Engineer: The target is a DMP19 family protein from Faecalibacillus, possibly a single domain: MYLRLCDLCEYGYELDQINDYQINFWLVYNFNGETGNGGVEQFLYNCHDQVDITLQTLQDVHLENSTRYLAESKEICPEKIEMYSNDEITEKLNQKDDTYYDESERECNTFLLQYLKENKEHFMKES

The starting design is a 76-residue minibinder: MRRSDDDDLDEELEELREEMREFFEDDGGGSTSDDKRYLEKLFDLLDEVDPDDSSFLRMIFDDIPRLMFRMARRRR

This is the structural model for those sequences.
Amino acid sequence: MYLRLCDLCEYGYELDQINDYQINFWLVYNFNGETGNGGVEQFLYNCHDQVDITLQTLQDVHLENSTRYLAESKEICPEKIEMYSNDEITEKLNQKDDTYYDESERECNTFLLQYLKENKEHFMKES
Amino acid sequence: MRRSDDDDLDEELEELREEMREFFEDDGGGSTSDDKRYLEKLFDLLDEVDPDDSSFLRMIFDDIPRLMFRMARRRR
């Protein structure tokens, strides 16, 4: 688990090496994984450079609950700050986790499974 | 051929995870053909998955990016 998480964080800087279907899968997968591990605050910190493209992808694939979750969290904490360095921000982000995470996880898992089934040929291609 | 029996799927999942462990432990990794073969196996299992079996889904969702980026890196 530990080594896998480190590997996945690095992939955010290699998205230009894979096709658009693979990028969509990874961005949704990574958002769900990071928020599931440490809440949206962890995602905003670890993946700051991918926040805007992730939000656009959640919108493009019609994950409405996840889109609100990230958009509202980004508004609370638009700049990269050290995790847990501002108690007010952390409390507000925890409230977003409480509001949105359960449906976001379900929404993302449903999407990811169906997306792979529908687009298998695009994952079998060499990028 | 899909498998619908839960006990058979659990055994296939365990076998696949063991193969993946050996694959990642090899020096130099495998080849792109090896990566595609494992990806094909993961996709074959998707049609048999219980959507509520989070352990099985997690294995597939965790391993697919690793294979995708390994194949991309090897084309250099």

Where do they meet?

Analyst: Mostly on target helices. The binder's second helix lays L39, F43 and L46 along target L113, L116, K117, K120, F123 and M124. Its third sets F61, I64, P65, M68 and F69 against a patch including target F25, W26 and Y29. Salt bridges join binder E40 to target K120 and binder R73 to target E14. Every structure and effect here comes from comparing computed interfaces, not from measurement.

Engineer: Is predicted binding worse or better with L46->M + L57->F + R75->Q?

Analyst: Worse. M46 still touches target L113, L116 and K117 but loses leucine's backbone hydrogen bond to K117. F57 meets only L113, as before, and Q75 rests on target E126. Binder F61 also leaves target N109. The new side chains may fit less well, though none can be blamed individually.

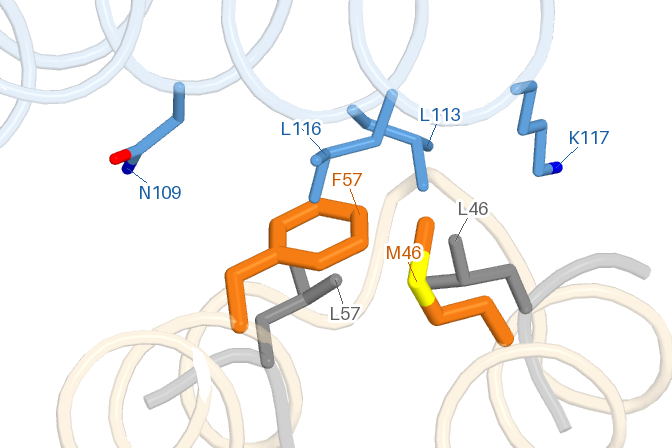
L46->M and L57->F near target L113, L116 and K117, with old side chains gray, new ones orange and target residues blue. Only one of the repeated predictions is pictured each time, with dashes for its possible hydrogen bonds; some don't hold up in repeat predictions, and the text doesn't count them.

Engineer: How does K36->P + L46->Y + D63->W change engagement with the target?

Analyst: Predicted engagement weakens greatly, and the model cannot place the binder reliably. Proline could disturb the second helix where K36 meets target M124, and tyrosine might crowd L46's space beside target L113. D63 has no stable contact to lose. Without a dependable structure, these remain guesses.

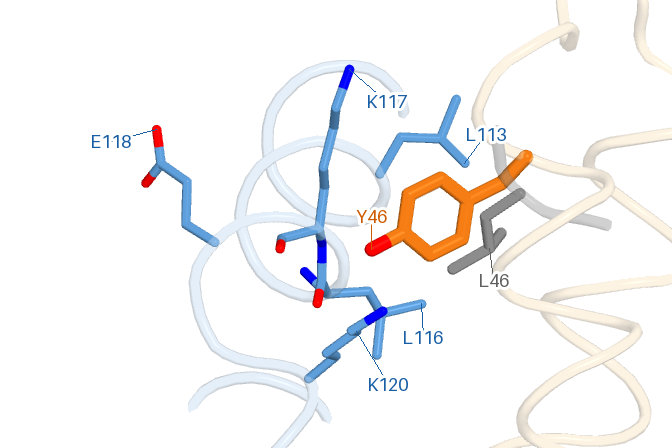
L46->Y beside target L113, L116 and K117.

Engineer: Is L57->N + F61->L + D62->E bad news for binding?

Analyst: Yes, predicted binding falls. Binder F61 spans target F25, Y29, N109, L112, L113 and L116, while the smaller leucine misses N109 and L116. The longer E62 loses aspartate's hydrogen bond to Y29, and N57 puts a polar amide against greasy L113. Each could contribute.

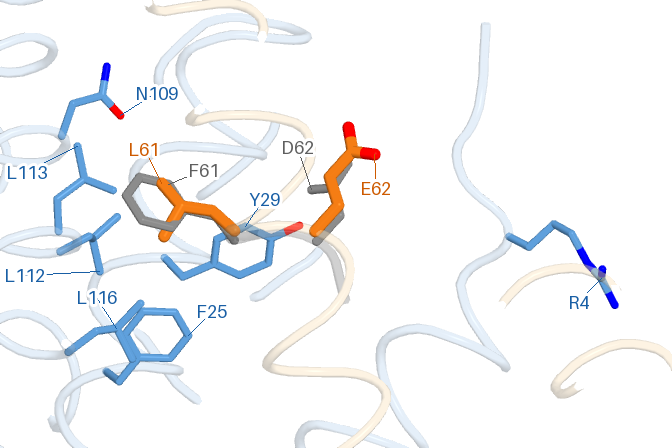
F61->L and D62->E near target F25, Y29 and L116.

Engineer: Worse or better with I64->A + R73->L?

Analyst: Far worse in the prediction, with no trustworthy arrangement of the two chains. Alanine removes most of the side chain covering target F25 and L116, and leucine cannot form R73's salt bridge with target E14. Either loss might matter.

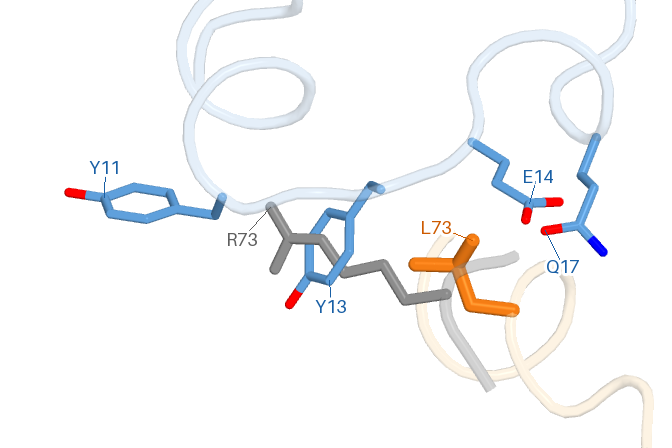
R73->L near target Y11 and E14.

Engineer: What does F61->Y + F69->M + R75->L do to engagement?

Analyst: The model has it weakening sharply. Y61 hydrogen-bonds to target Y29 and N32 but abandons F25, L112, L113 and L116, perhaps because its hydroxyl suits that hydrophobic patch poorly. M69 keeps target E14 and adds L8, losing Y11, I18 and W26. L75 touches target E126. The new polar contacts apparently cannot repay the lost packing.

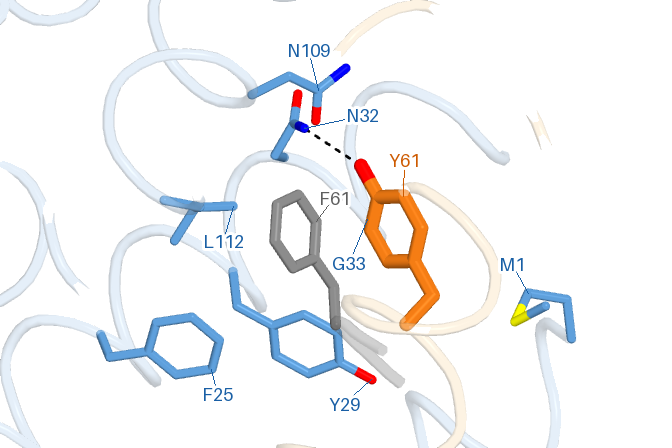
F61->Y among target F25, Y29, N32 and G33.

Engineer: Does L46->V + D47->E + R74->K spell trouble?

Analyst: No, the prediction is about level. Valine retains target L113, L116 and K117, though without the backbone hydrogen bond. Binder 47 only grazes K117 with either acid, and 74 stays off the target with either base. The starting sequence remains the working design.

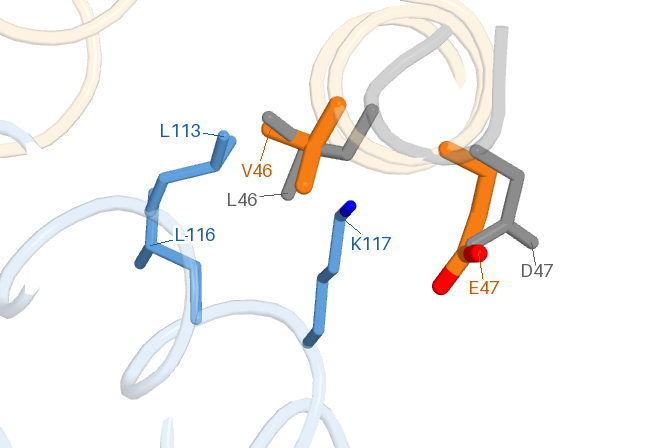
L46->V and D47->E facing target L113, L116 and K117.

Engineer: Is binding better or worse with F61->I + I64->F + R66->F?

Analyst: Neither, as modelled. I61 keeps only target F25, Y29 and L112, while F64 holds isoleucine's partners, F25 and L116. F66 removes a positive charge near target R4 and packs against target M1, Y11 and Y13. Those gains may offset the shrinkage at 61.

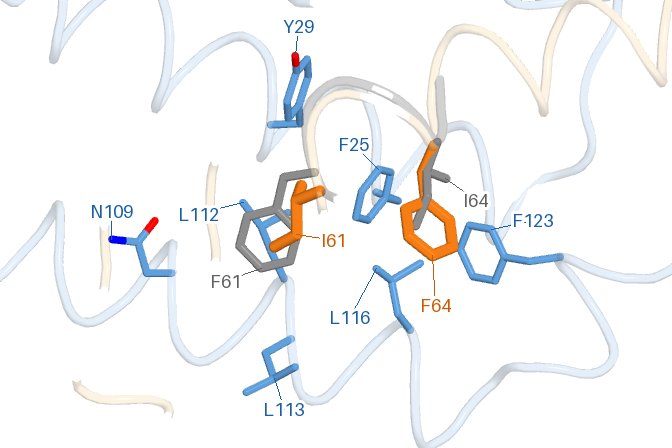
F61->I and I64->F around target F25, Y29 and L116.

Engineer: How would F43->M + R58->F affect engagement?

Analyst: It weakens in the model. M43 keeps target L116, K120 and F123 but loses M124, suggesting that a flexible chain covers this surface less well than a broad ring. F58 finds target M1, where arginine has no regular partner, and binder F61 slips off target N109.

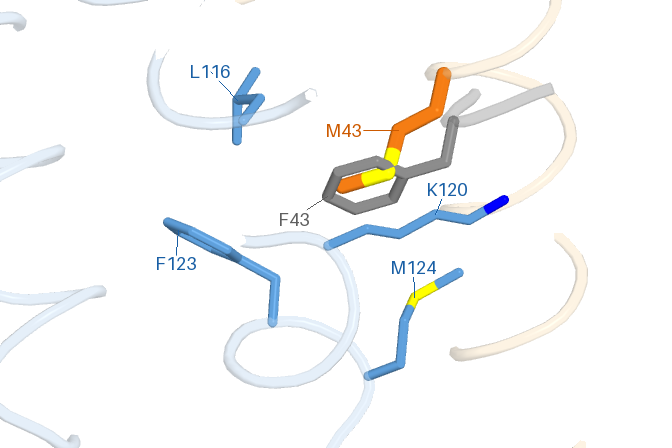
F43->M against target L116, K120, F123 and M124.

Engineer: Is E40->Q + R75->S bad news?

Analyst: Neither good nor bad for predicted binding. Neutral Q40 gives up the salt bridge to target K120 but stays on M124, so that charge pair looks dispensable. Binder 75 only skims the target's tail, before and after.

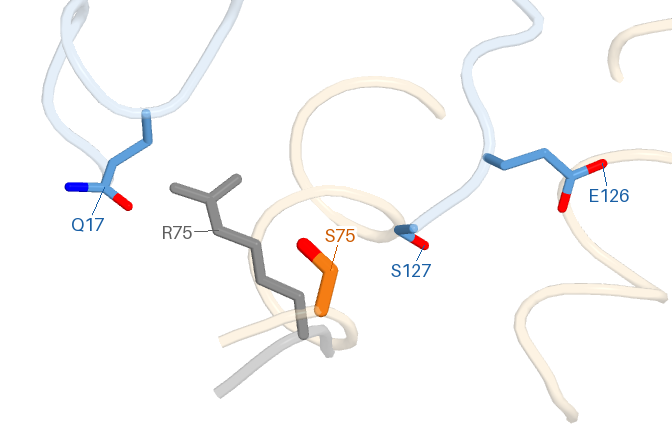
R75->S near target E126 and S127.

Engineer: Worse or better with D47->E + V49->A + P65->A?

Analyst: Better, by the prediction, and this becomes the working design. E47 now packs against target K117, while A49 leaves L113. A65 keeps Y29 from proline's contacts with target Y11, F25, W26 and Y29. Nearby, binder S54 hydrogen-bonds to target N109, and R58 to the backbone of target G33. Alanine restores a backbone NH and might let the third helix settle better, but the swaps arrive together.

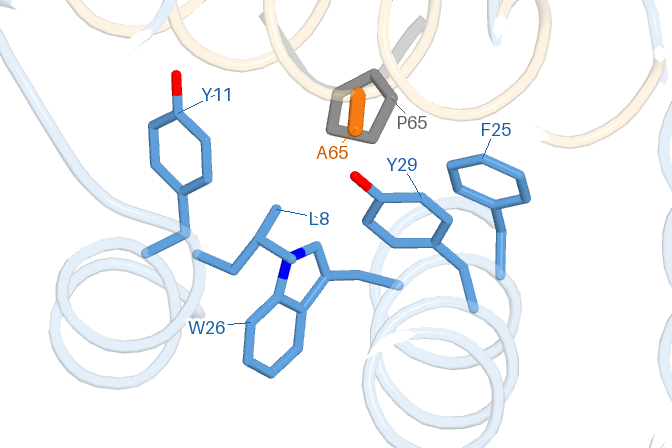
P65->A facing target Y11, F25, W26 and Y29.

Engineer: From there, how does R58->H + M68->P change engagement?

Analyst: Computed engagement hardly moves. H58 trades the hydrogen bond to target G33 for bonds to Y29 and N109. P68 keeps target Q22 and adds I18 but loses F25, W26 and F123. Binder I64 and A65 pick up F123 and F25 respectively, which may compensate. Proline in this helix is evidently not always costly.

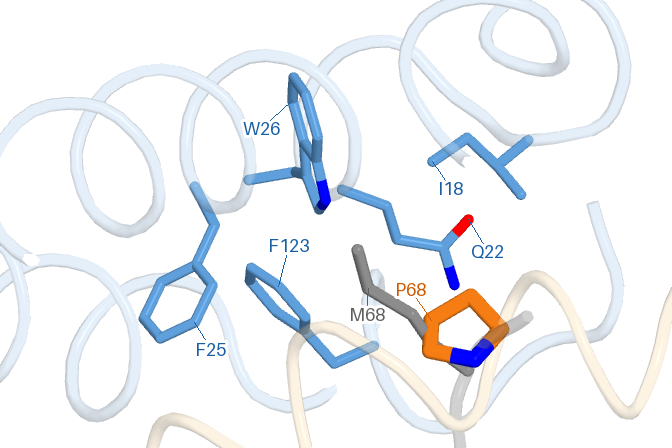
M68->P near target I18, Q22, F25 and W26.

Engineer: Does E25->A + R73->F hurt?

Analyst: No, nor is it expected to help. Binder E25, in the first helix, only brushes target M1, and alanine loses that touch. F73 replaces the salt bridge to target E14 with packing. So the charge at 73 seems optional, casting more suspicion on I64->A in the earlier candidate.

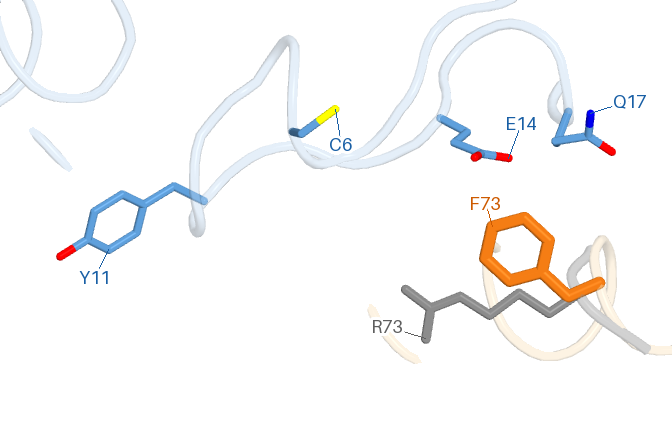
R73->F beside target Y11 and E14.

Engineer: Better or worse with L42->A + L46->V + S54->V?

Analyst: Much the same in the model. Binder 42 stays clear of the target. V46 keeps target L116 and exchanges L113 for K117, while binder A49 and L57 take up L113. V54 lacks serine's hydroxyl, losing hydrogen bonds to target E105 and N109, though it packs on E105. The contacts seem merely to be redistributed.

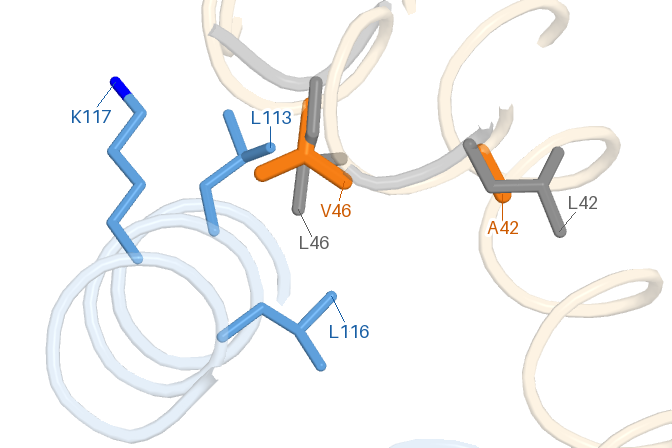
L46->V and L42->A, with target L113, L116 and K117.

Engineer: What happens to engagement with R17->Q + E47->D?

Analyst: It is predicted to hold about steady. Binder 17 has no lasting contact either way, and the shorter D47 scarcely reaches target K117. Since undoing D47->E costs so little, the earlier gain more likely comes from V49->A, P65->A or both.

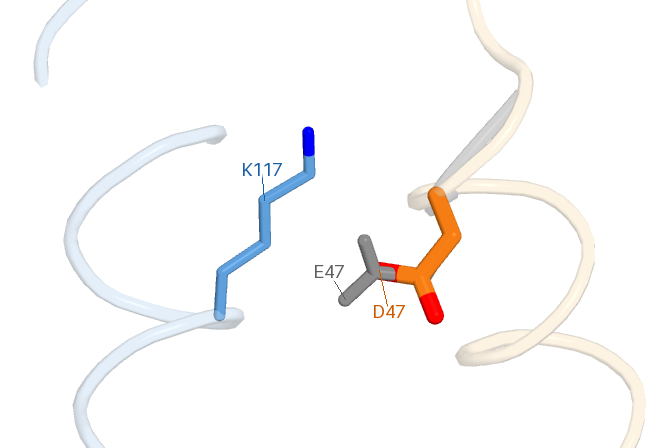
E47->D next to target K117.

Engineer: Is D10->M + D50->E bad news?

Analyst: No, predicted binding improves, and both swaps join the working design. Direct contacts explain little: position 10 in the first helix stays off the target, and loop residue E50 just grazes target L113. Elsewhere, binder P51 gains target T110, R58 forms a salt bridge with target E105, and R75 hydrogen-bonds to target S127, while S54 and R58 lose their previous hydrogen bonds. A small shift in seating is plausible.

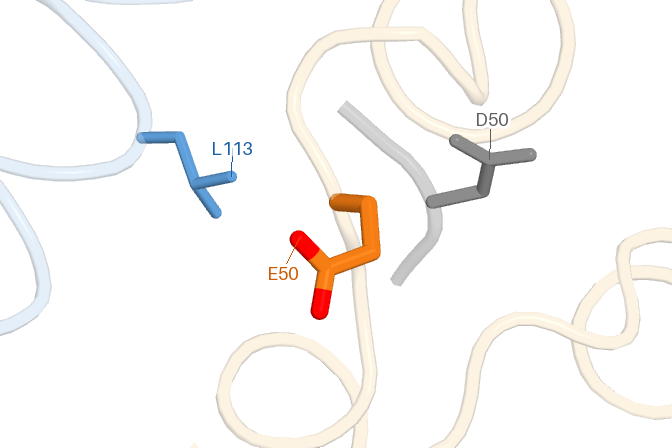
D50->E near target L113.

Engineer: Worse or better with K36->M + L46->V + S54->V?

Analyst: Neither, in the prediction. M36 packs on target M124, which lysine now hardly reaches, and on E126. V46 again trades target L113 for K117, and binder 54 stays marginal near target N109. Binder E47 loses K117 and M68 loses target W26, perhaps cancelling the gains.

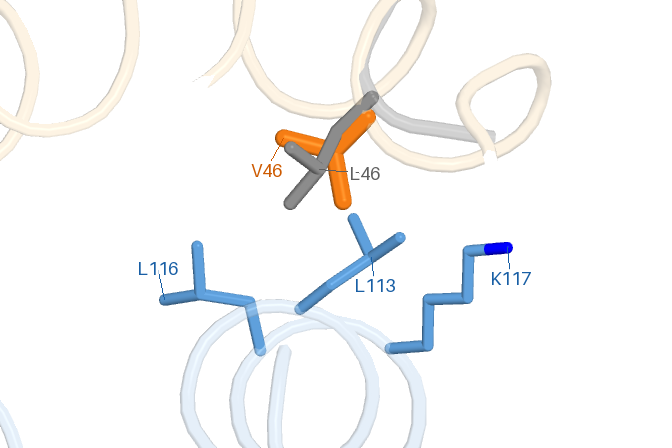
L46->V alongside target L113, L116 and K117.

Engineer: How does K36->A + L39->I alter engagement?

Analyst: Modelled engagement is essentially unchanged. A36 drops a faint contact with target M124, which I39 covers as leucine does. The salt bridge from binder E40 to target K120 disappears, again without evident cost.

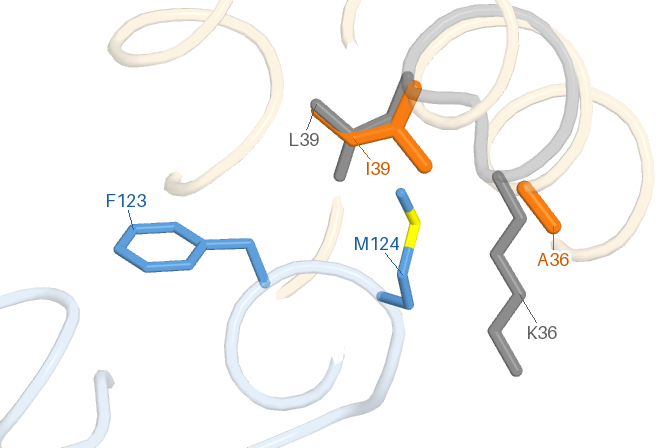
L39->I and K36->A near target F123 and M124.

Engineer: Is D7->E + S54->V + R76->Q a setback?

Analyst: No, the predicted result is about even. Binder 7 remains away from the interface, V54 only skims target E105 and N109, and terminal Q76 loosens arginine's contact with target Q17. These positions look peripheral.

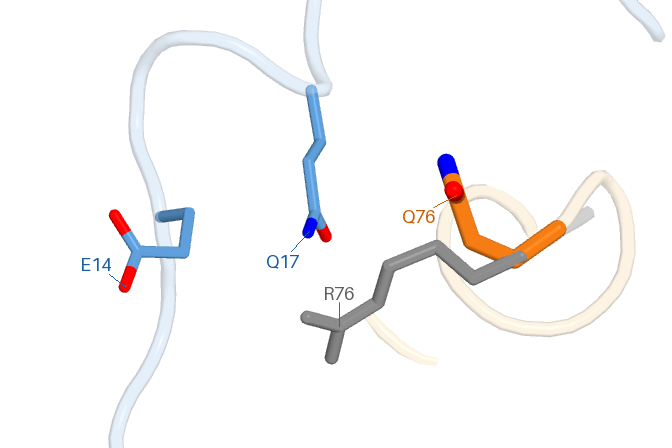
R76->Q near target E14 and Q17.

Engineer: And with M1->S + R76->Q, worse or better?

Analyst: Neither, as computed. The binder's first residue has no consistent contact before or after. This time Q76 hydrogen-bonds to target Q17, a natural pairing of amides, yet it brings no apparent advantage over arginine's packing.

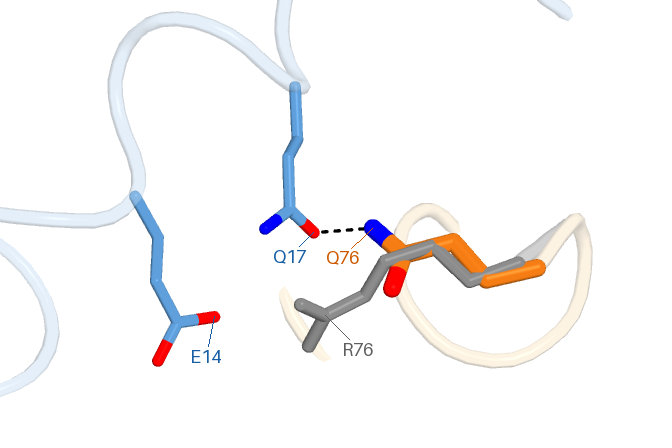
R76->Q with target Q17 and E14.

Engineer: Which design comes out best?

Analyst: The one carrying D10->M + D47->E + V49->A + D50->E + P65->A. It is predicted to bind far better than the start, with a confidently modelled interface: MRRSDDDDLMEELEELREEMREFFEDDGGGSTSDDKRYLEKLFDLLEEAEPDDSSFLRMIFDDIARLMFRMARRRR

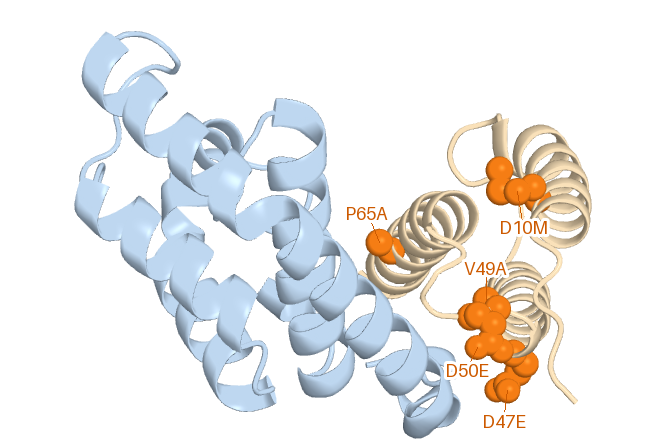
The final complex, with the target pale blue, the binder pale orange and side chains that differ from the start as orange spheres.

Engineer: What does this target want from a binder?

Analyst: The predictions favor broad hydrophobic coverage from two helices. Binder F43 suits target L116, K120, F123 and M124, and F61 suits the patch around F25, Y29, L112 and L113. Position 64 appears to need hydrophobic bulk, isoleucine or phenylalanine, against F25 and L116. Branched aliphatic residues serve at 39 and 46. F69 covers target I18 and W26, and D62 hydrogen-bonds to Y29. Alanine at 49 and 65 accompanies one gain, and M10 with E50 the other, without individual credit.

The salt bridges from 40 and 73, and contacts at the binder's tail, look negotiable. The predictions argue against giving up central packing for polar contacts, as in the Y61 candidate, or trimming 43, 61 or 64 without compensation. They also warn against P36 with Y46 and W63, bearing in mind that every loss involves several swaps at once.